# Design review of a minibinder against an Enterobacterales cytoplasmic protein

Target, a cytoplasmic protein from Enterobacterales or possibly one domain of it: MQGADIQRIAIEAAERLPAAESSYPFGPAHQVYKVCGKVFLLLTVLRGVPIITLKCQPQQAELHRAIYPSITAGYHMNKQHWITVYPGDALSEGLIQQLVGDSYQQVVKGIPASRRPVWVG

Starting binder, 65 residues: SNYTISEFTIAVIISDAGLEEFREMVEEFAGDKALLRIVLRYLEENPENQDDPEEYIRIVRRALQ

Predicted starting complex, target first:
């Protein structure tokens, strides 16, 4: 799956999530999706390669990295909670949709229940 | 110490760098004042993304002096 396809699928999945908002805090090169002020999806080009970065539980992040050659840790000290998805043949549309949804849910879990978005299909 | 602008920007947006690593990145990009002003504005507008936003802001402000 090519990077442009990964990003398109991730954007389409994020746009369906309740109260998801996009912005470009550093211009068009960095597209950011937030829910209740918290980032759950980042889309950019890293060293010429289109990528996405997602929040992920540490144990799930280890599992994804073990299964998918094109999934790596995040960039810095807090690598346990973030994964980066590079282009790769083993990736599927369903996996990207699942990763976006899971990231959104991780962020929402950190928000008080009274403030959480209502799920809409 | 081999950070790209994109790597620095990602670390700021998702707040995944600790204070020591963040200081190193700011020092590496200290010659790019325009970038550091954008970073400072983001940190000031998004304090909920860090445990101690004042310390991160102070690091950038010092580099802009």
């Amino acid at each position: 799956m090519q990077g442009a396809d990964i990003q398109r699928i991730a954007i389409e999945a994020a746009e369906r999530l309740p109260a998801a908002e996009s912005s470009y805090p550093f211009g068009p090169a960095h597209q950011v999706y937030k829910v209740c002020g918290k980032v759950f999806l980042l889309l950019t080009v890293l060293r010429g390669v289109p990528i996405i970065t997602l929040k992920c539980q540490p144990q799930q992040a280890e599992l994804h990295r073990a299964i998918y050659p094109s999934i790596t840790a995040g960039y810095h000290m807090n690598k346990q909670h973030w994964i980066t998805v590079y282009p790769g043949d083993a990736l599927s549309e369903g996996l990207i949709q699942q990763l976006v949804g899971d990231s959104y849910q991780q962020v929402v879990k950190g928000i008080p229940a009274s403030r959480r978005p209502v799920w809409v299909g | 110490s081999n950070y790209t602008i994109s790597e620095f920007t990602i670390a700021v947006i998702i707040s995944d760098a600790g204070l020591e690593e963040f200081r190193e990145m700011v020092e590496e990009f200290a010659g790019d004042k325009a970038l550091l002003r954008i970073v400072l504005r983001y940190l000031e507008e998004n304090p909920e993304n860090q445990d101690d936003p004042e310390e991160y802001i102070r690091i950038v402000r010092r580099a802009l002096q």

The site on the target was a stretch of β-sheet bordered by loops. The strands contributed Val32, Leu42, Thr44, Thr53, Trp82 and Thr84, among others. Loops supplied Pro25, Phe26 and His30 in one region, Tyr75 through Asn78 in another, and the charged Lys38 and Arg47 lay nearby. The binder laid its first helix on the sheet, while its second helix met target His76 and its third met target Phe26.

Nothing was measured in a laboratory: structures and outcomes alike were computed predictions. Each mutant was made from, and compared with, the best design so far, called the incumbent.

1. T9W+I13H+D16N. In the binder's first helix, Thr9 and Ile13 both lay against target Phe26 and His30, and Ile13 also reached Pro25 and Val32. Binder Asp16, in the following loop, rested on target His76. The mutant was predicted to be severely damaging. No reliable binding mode emerged, so crowding by the large tryptophan was only one possible cause.

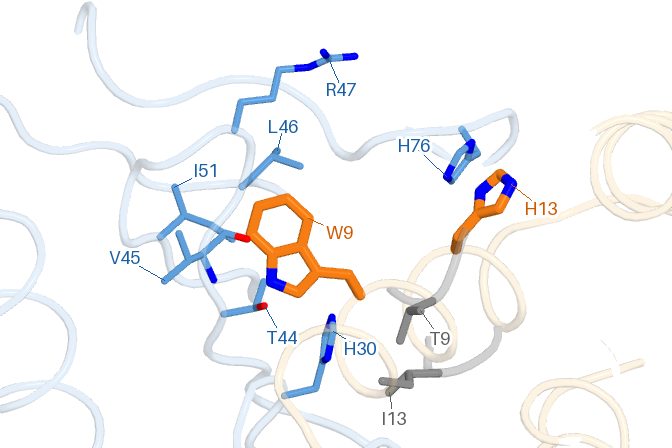
T9W and I13H laid onto the earlier design's pose near target His30, Thr44 and Leu46, with old side chains gray, new ones orange and target residues blue. The close-ups each come from a single predicted structure, whose polar contacts are dashed; some don't hold up in repeat predictions, and the text doesn't count them.

2. E7D+D16A+Y42I. Binder Glu7 formed a salt bridge with target Arg47, touched Leu46 and Tyr75, and made a backbone hydrogen bond with His76. Binder Asp16 met target His76, and Tyr42 in the third helix covered target Pro25 and Phe26. This mutant scored below the incumbent, and its placement was uncertain. All three side chains had shrunk, perhaps leaving their partners out of reach.

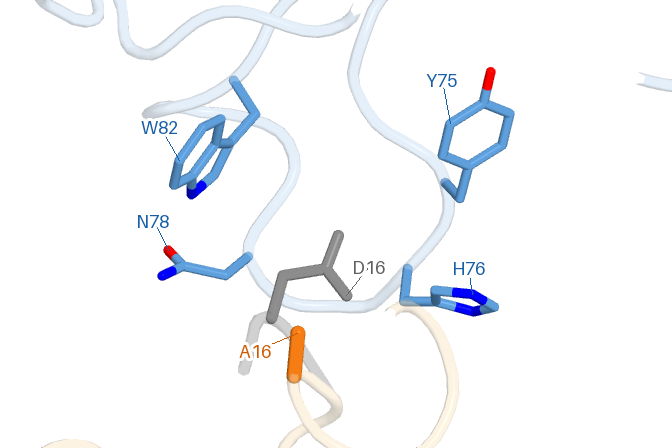
D16A laid onto the earlier design's pose, with target Tyr75, His76, Asn78 and Trp82.

3. D16Y+E21A+E48A. Binder Asp16 and second-helix Glu21 both touched target His76, Glu21 with a hydrogen bond. Binder loop residue Glu48 had a backbone hydrogen bond with target Lys38. The combination was predicted to impair binding heavily and gave no dependable pose. Removing three carboxylates near histidine and lysine may have weakened polar attraction.

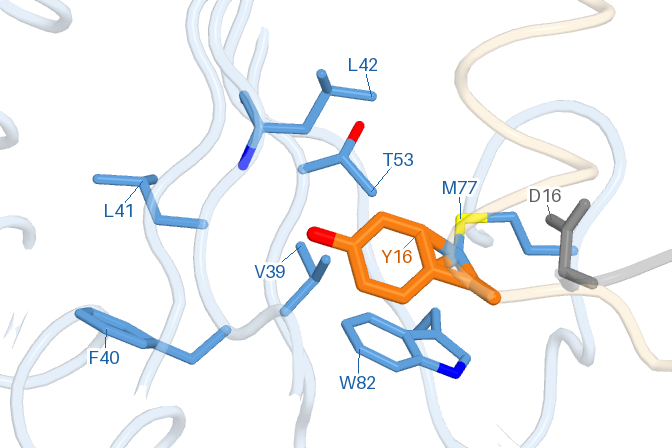
D16Y with target Leu42, Thr53, Met77 and Trp82.

4. E21D+V39M+E48D. The same two binder glutamates, partners of target His76 and Lys38, were shortened, and Val39, which sat against target Phe26, became methionine. The result scored far below the incumbent, with no well-defined complex. Charge was preserved, which suggested that reach or fit mattered at one or more of these positions.

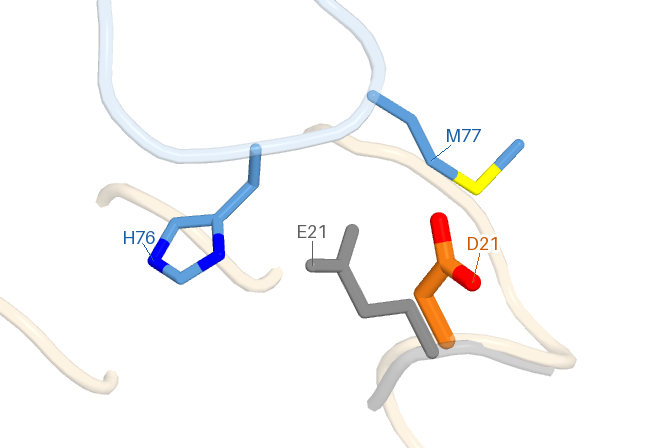
E21D laid onto the earlier design's pose, with target His76 and Met77.

5. S6G+M25V+E48S. Binder Ser6 only grazed target His30, Val45 and Leu46, and Met25 just reached target His76. Binder Glu48 had its backbone bond with target Lys38. The replacements were predicted to be highly damaging, leaving the pose unresolved. Glycine and valine favor helices less than the residues they displaced, so the fold may have suffered.

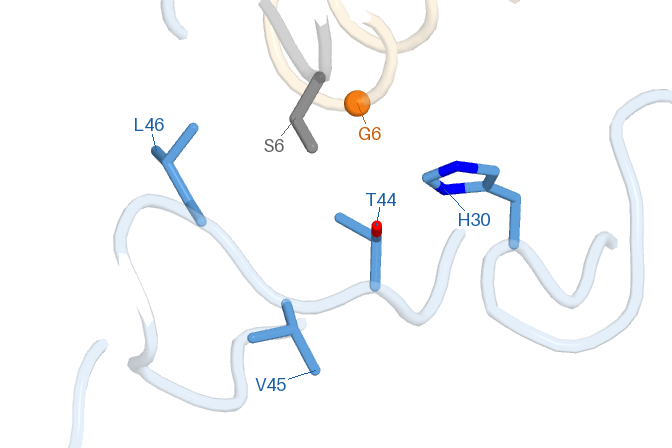
S6G with target His30, Thr44, Val45 and Leu46.

6. D16L. Binder Asp16, resting on target His76, was replaced alone. Leucine scored far below the incumbent and could not be placed reliably. The lone starting contact did not explain so large a loss. Because leucine is similar in shape, the carboxylate itself was probably important, and its removal may also have contributed to the first three mutants' losses.

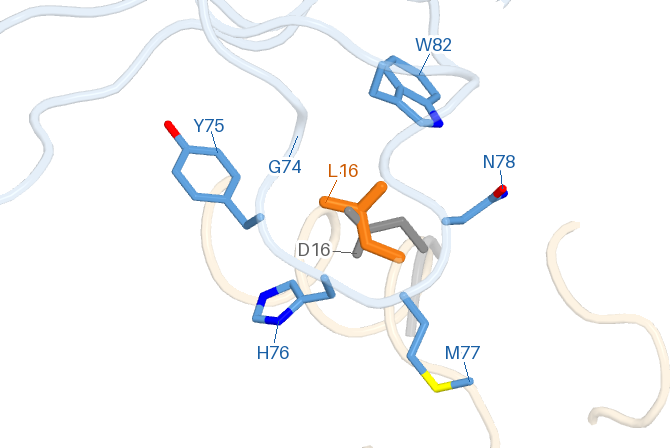
D16L laid onto the earlier design's pose, with target His76, Met77, Asn78 and Trp82.

7. V12A+Y42W+E48G. Binder Val12 and Tyr42 both leaned on target Phe26, Tyr42 also on Pro25, while Glu48 had its backbone bond with target Lys38. The mutant was predicted to impair binding, and it adopted a different pose. Binder Trp42 kept both partners and added target Lys34, but Ala12 only brushed target Phe26 and Leu42, and Gly48 lost steady contact. The larger ring apparently could not offset those losses.

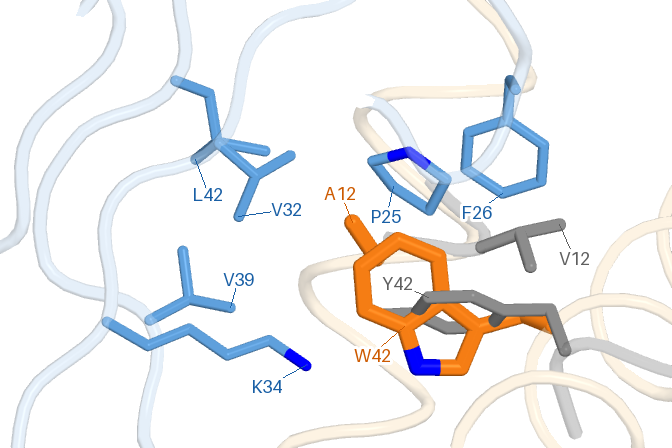
Y42W and V12A with target Pro25, Phe26, Lys34 and Leu42.

8. V12M+D16N+I38Q. Binder Val12 and third-helix Ile38 flanked target Phe26, and Asp16 touched target His76. The trio was predicted to be very damaging, with no trustworthy pose. Asparagine keeps aspartate's shape without its charge, so the result fitted a need for the carboxylate, although the other replacements were not excluded.

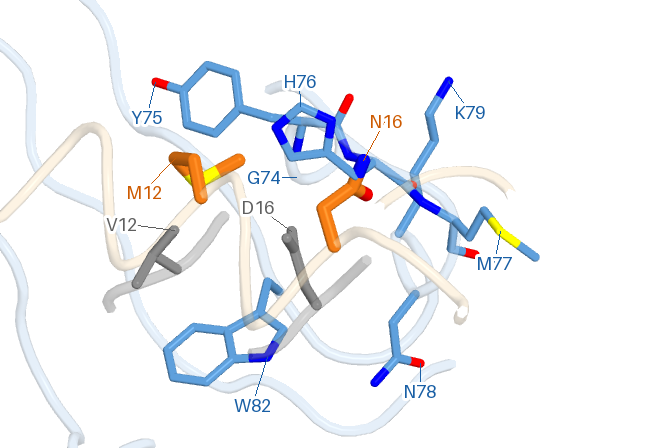
D16N and V12M laid onto the earlier design's pose, with target His76, Asn78 and Trp82.

9. E7Y+A11V+I14S. All three lay in the binder's first helix: Glu7 paired with target Arg47, Ala11 sat against His76, and Ile14 covered Leu42 and Trp82. This mutant scored well below the incumbent and found no convincing orientation. Giving up both a salt bridge and hydrophobic cover of the sheet was a plausible cause.

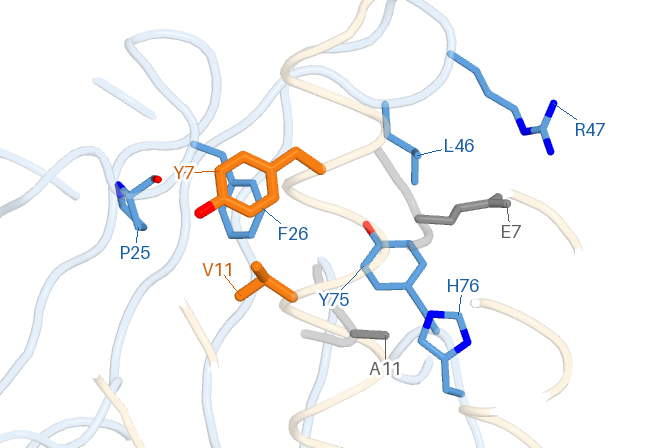
E7Y and A11V laid onto the earlier design's pose, with target Arg47, Tyr75 and His76.

10. I10R+G18P+Y56W. Binder Ile10 lay on target Leu42 and Thr44, whereas loop Gly18 and fourth-helix Tyr56 had no lasting target contact. The mutant was predicted to improve binding and became the incumbent. Binder Arg10 kept both contacts, added target Met77 and hydrogen-bonded to Thr53 and Thr84. Pro18 grazed target Met77, and Trp56 stayed clear. Binder Ile14 gained target Met77 and Asp16 a hydrogen bond to Trp82, while Ala11 left His76. Arginine seemed well suited, with a greasy stem for the sheet and a polar tip for the threonine hydroxyls, but it was never tested alone.

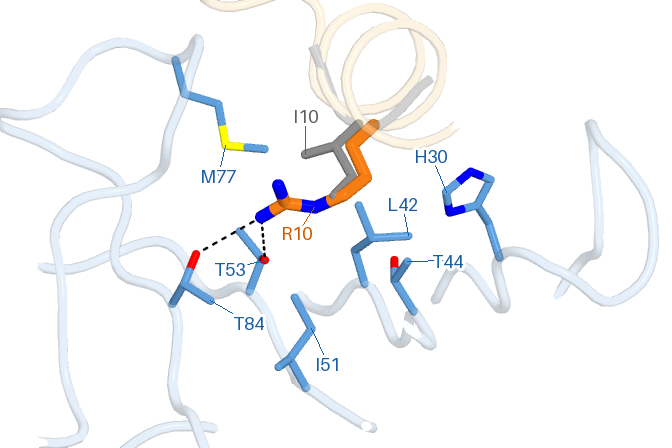
I10R with target Leu42, Thr44, Thr53, Met77 and Thr84.

11. I5K+T9V+I38Q. Binder Ile5 had no steady partner, Thr9 touched target Phe26 and hydrogen-bonded to His30, and Ile38 lay against Phe26. Together the replacements were predicted to be advantageous, and all were carried forward. Binder Val9 packed against both target rings, Gln38 stayed on Phe26, and Lys5 remained free. Binder Ser6 gained a backbone hydrogen bond with target His30. Valine may have suited the aromatic surroundings, though the credit could not be divided.

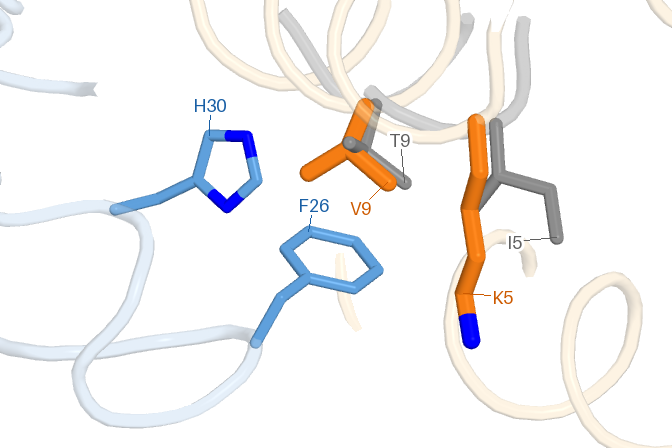
T9V and I5K with target Phe26 and His30.

12. Q38R. Binder Gln38 rested on target Phe26. Arginine was predicted to be tolerated, and the incumbent stayed. It kept the packing and added a hydrogen bond to the Phe26 backbone, but binder Ser6 and Arg10 lost bonds with target His30 and Tyr75, respectively. Gains and losses may have canceled.

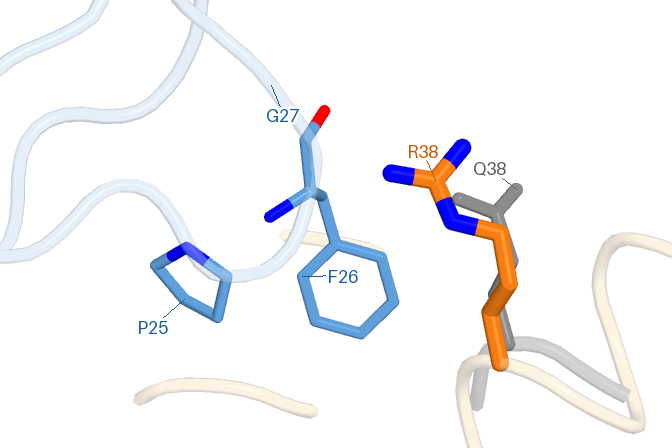
Q38R with target Pro25, Phe26 and Gly27.

13. M25R. Binder Met25, in the second helix, by now packed against target His76. The mutant scored below the incumbent. Arginine made only glancing contact with the histidine. The shifts elsewhere matched those of the tolerated Q38R, so poorer cover of this ring was the likelier cause.

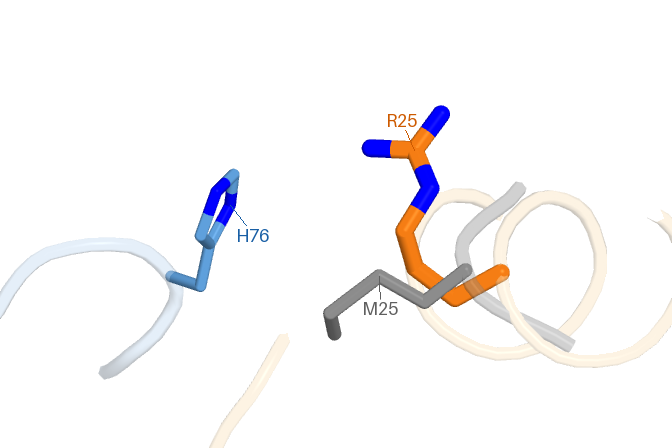
M25R with target His76.

14. S15G. Binder Ser15, just past the first helix, had no persistent target contact. Glycine was predicted to be advantageous and joined the incumbent. It touched nothing on the target either, and binder Thr4 lost contact with target Arg47, so the contacts did not explain the gain. Glycine may have eased the turn leading into binder Asp16.

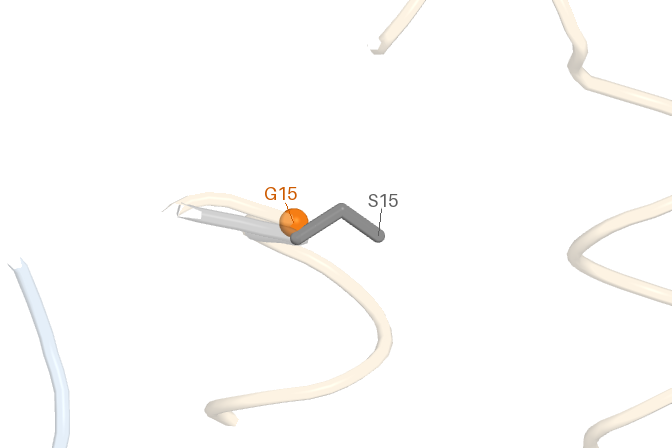
S15G, with no target residue near enough to be drawn.

15. V12W+I13H+D16S. Binder Val12 touched target Phe26, and Ile13 sat among Pro25, Phe26, His30, Val32 and Leu42. Binder Asp16 now packed against and hydrogen-bonded to target Trp82, and paired backbones with Asn78. The mutant was predicted to impair binding severely, and no clear pose remained. Two new rings may have crowded the Phe26 region, and the carboxylate was again missing.

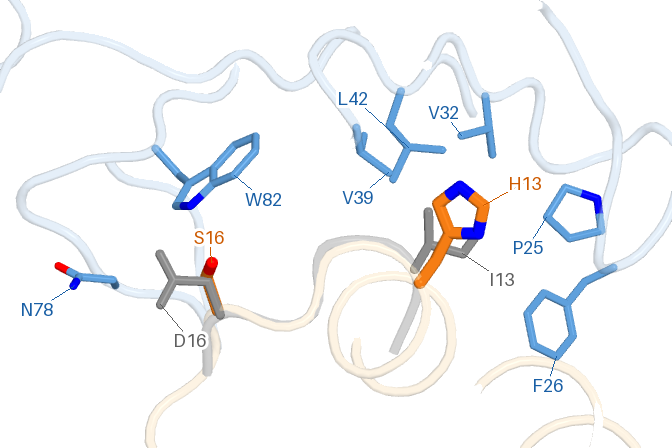
I13H and D16S laid onto the earlier design's pose, with target Phe26, Val32, Asn78 and Trp82.

16. R62E. Binder Arg62, in the fourth helix, made no steady contact with the target. The charge reversal scored level with the incumbent and was not kept. Glutamate also stayed out of the interface, which probably explained the indifference.

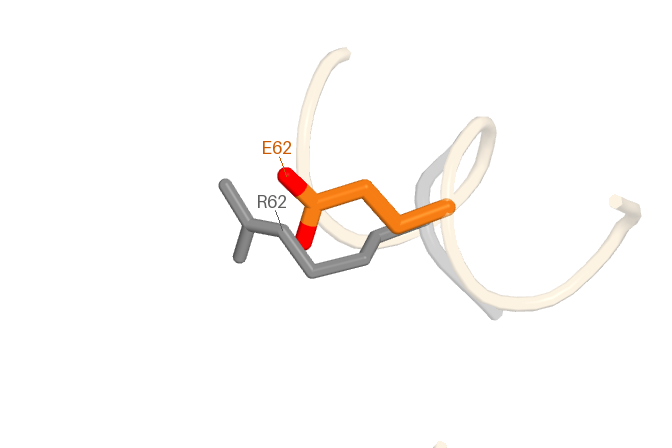
R62E, with no target residue within drawing range.

17. I14L+M25P+N49R. Binder Ile14 covered target Leu42, Thr53, Met77 and Trp82, and Met25 lay on His76. Binder loop residue Asn49 hydrogen-bonded to the backbones of target Gly37 and Val39. The set was predicted to be strongly damaging. Leu14 lost target Met77, while Pro25 and Arg49 of the binder lost all steady contact. Proline may have distorted the second helix, and arginine may have been too long for asparagine's close backbone bonding.

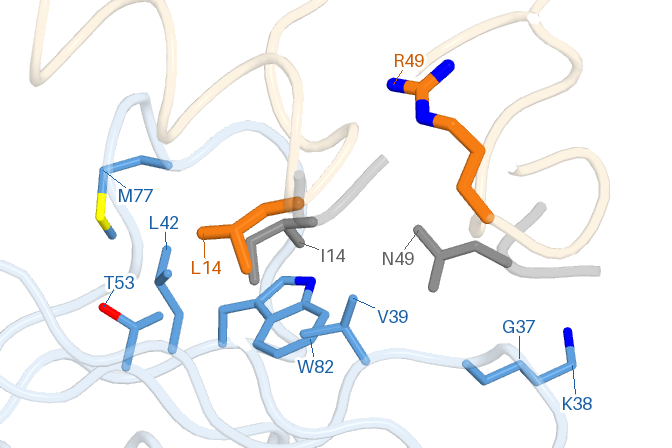
I14L and N49R with target Gly37, Val39, Leu42, Met77 and Trp82.

18. I13L. Binder Ile13 contacted target Pro25, Phe26, His30, Val32 and Leu42. Leucine was predicted to be tolerated, leaving the incumbent in place. It kept every partner but Leu42, suggesting that exact branching mattered little here.

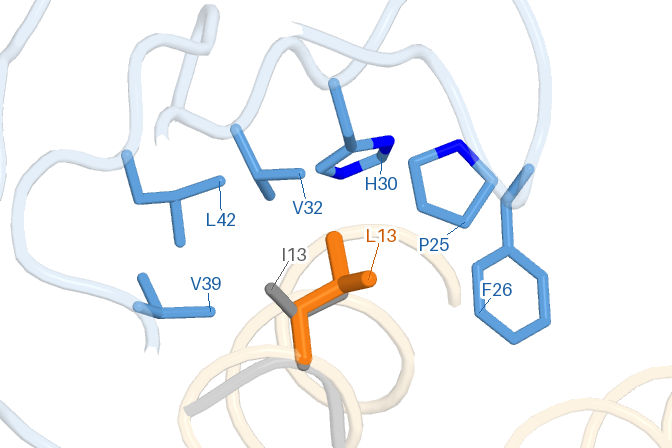
I13L with target Pro25, Phe26, His30, Val32 and Leu42.

19. I13T. The same binder isoleucine, spanning the target's Phe26 loop and sheet, became threonine. This too scored about even with the incumbent and was not adopted. Thr13 touched only target Val32 and Leu42, and binder Ser6 lost its hydrogen bond to target His30. Neighboring binder residues presumably covered Phe26 well enough.

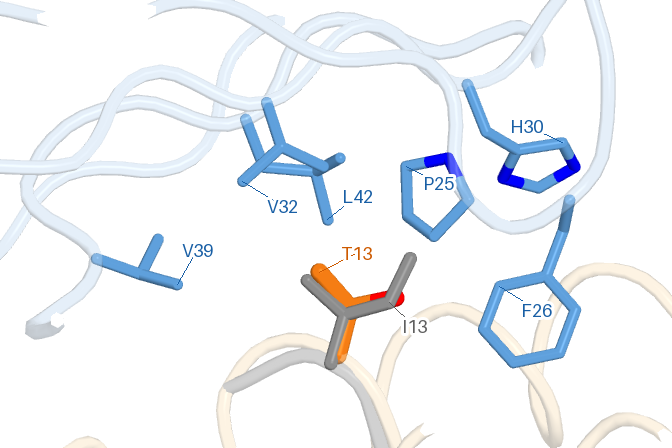
I13T with target Phe26, His30, Val32 and Leu42.

The best design overall was mutant 14, carrying I5K+T9V+I10R+S15G+G18P+I38Q+Y56W. It scored far above the start, and its interface was predicted with confidence.

Final sequence: SNYTKSEFVRAVIIGDAPLEEFREMVEEFAGDKALLRQVLRYLEENPENQDDPEEWIRIVRRALQ

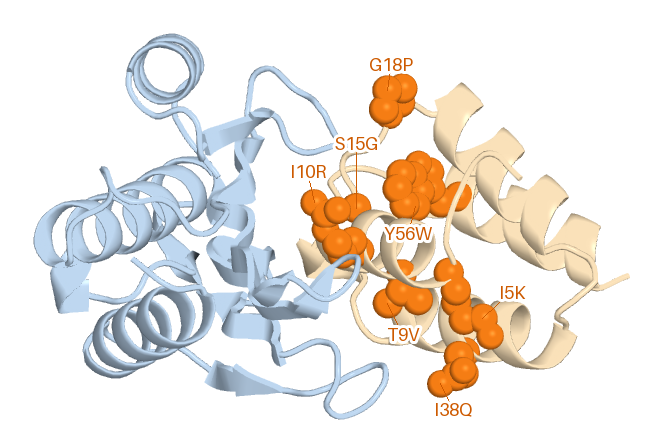
The whole final complex, target pale blue and binder pale orange, with side chains that differ from the start as orange spheres.

Against this target, the predictions favored a helix across the sheet, with binder Arg10 reaching target Thr53 and Thr84 and hydrophobic Ile14 covering Leu42, Met77 and Trp82. They favored glycine at binder position 15 and aspartate at 16, beside target Trp82 and Asn78. Target Phe26 was enclosed by binder Val9, Val12, Ile13, Gln38, Val39 and Tyr42. Position 13 also accepted leucine or threonine, and position 38 arginine. Target His76 was best served by keeping binder Glu21 and Met25.

At the rim, the favored design held binder Glu7 against target Arg47, Glu48 and Asp51 by Lys38, and Asn49 on the backbone of Gly37 and Val39, though none of these was tested singly. The clearest things to avoid were losing Asp16, since every mutant lacking it scored lower, and placing arginine at position 25. New rings at binder positions 9, 12 and 13 were also disfavored, but only in mutants that lacked Asp16 as well.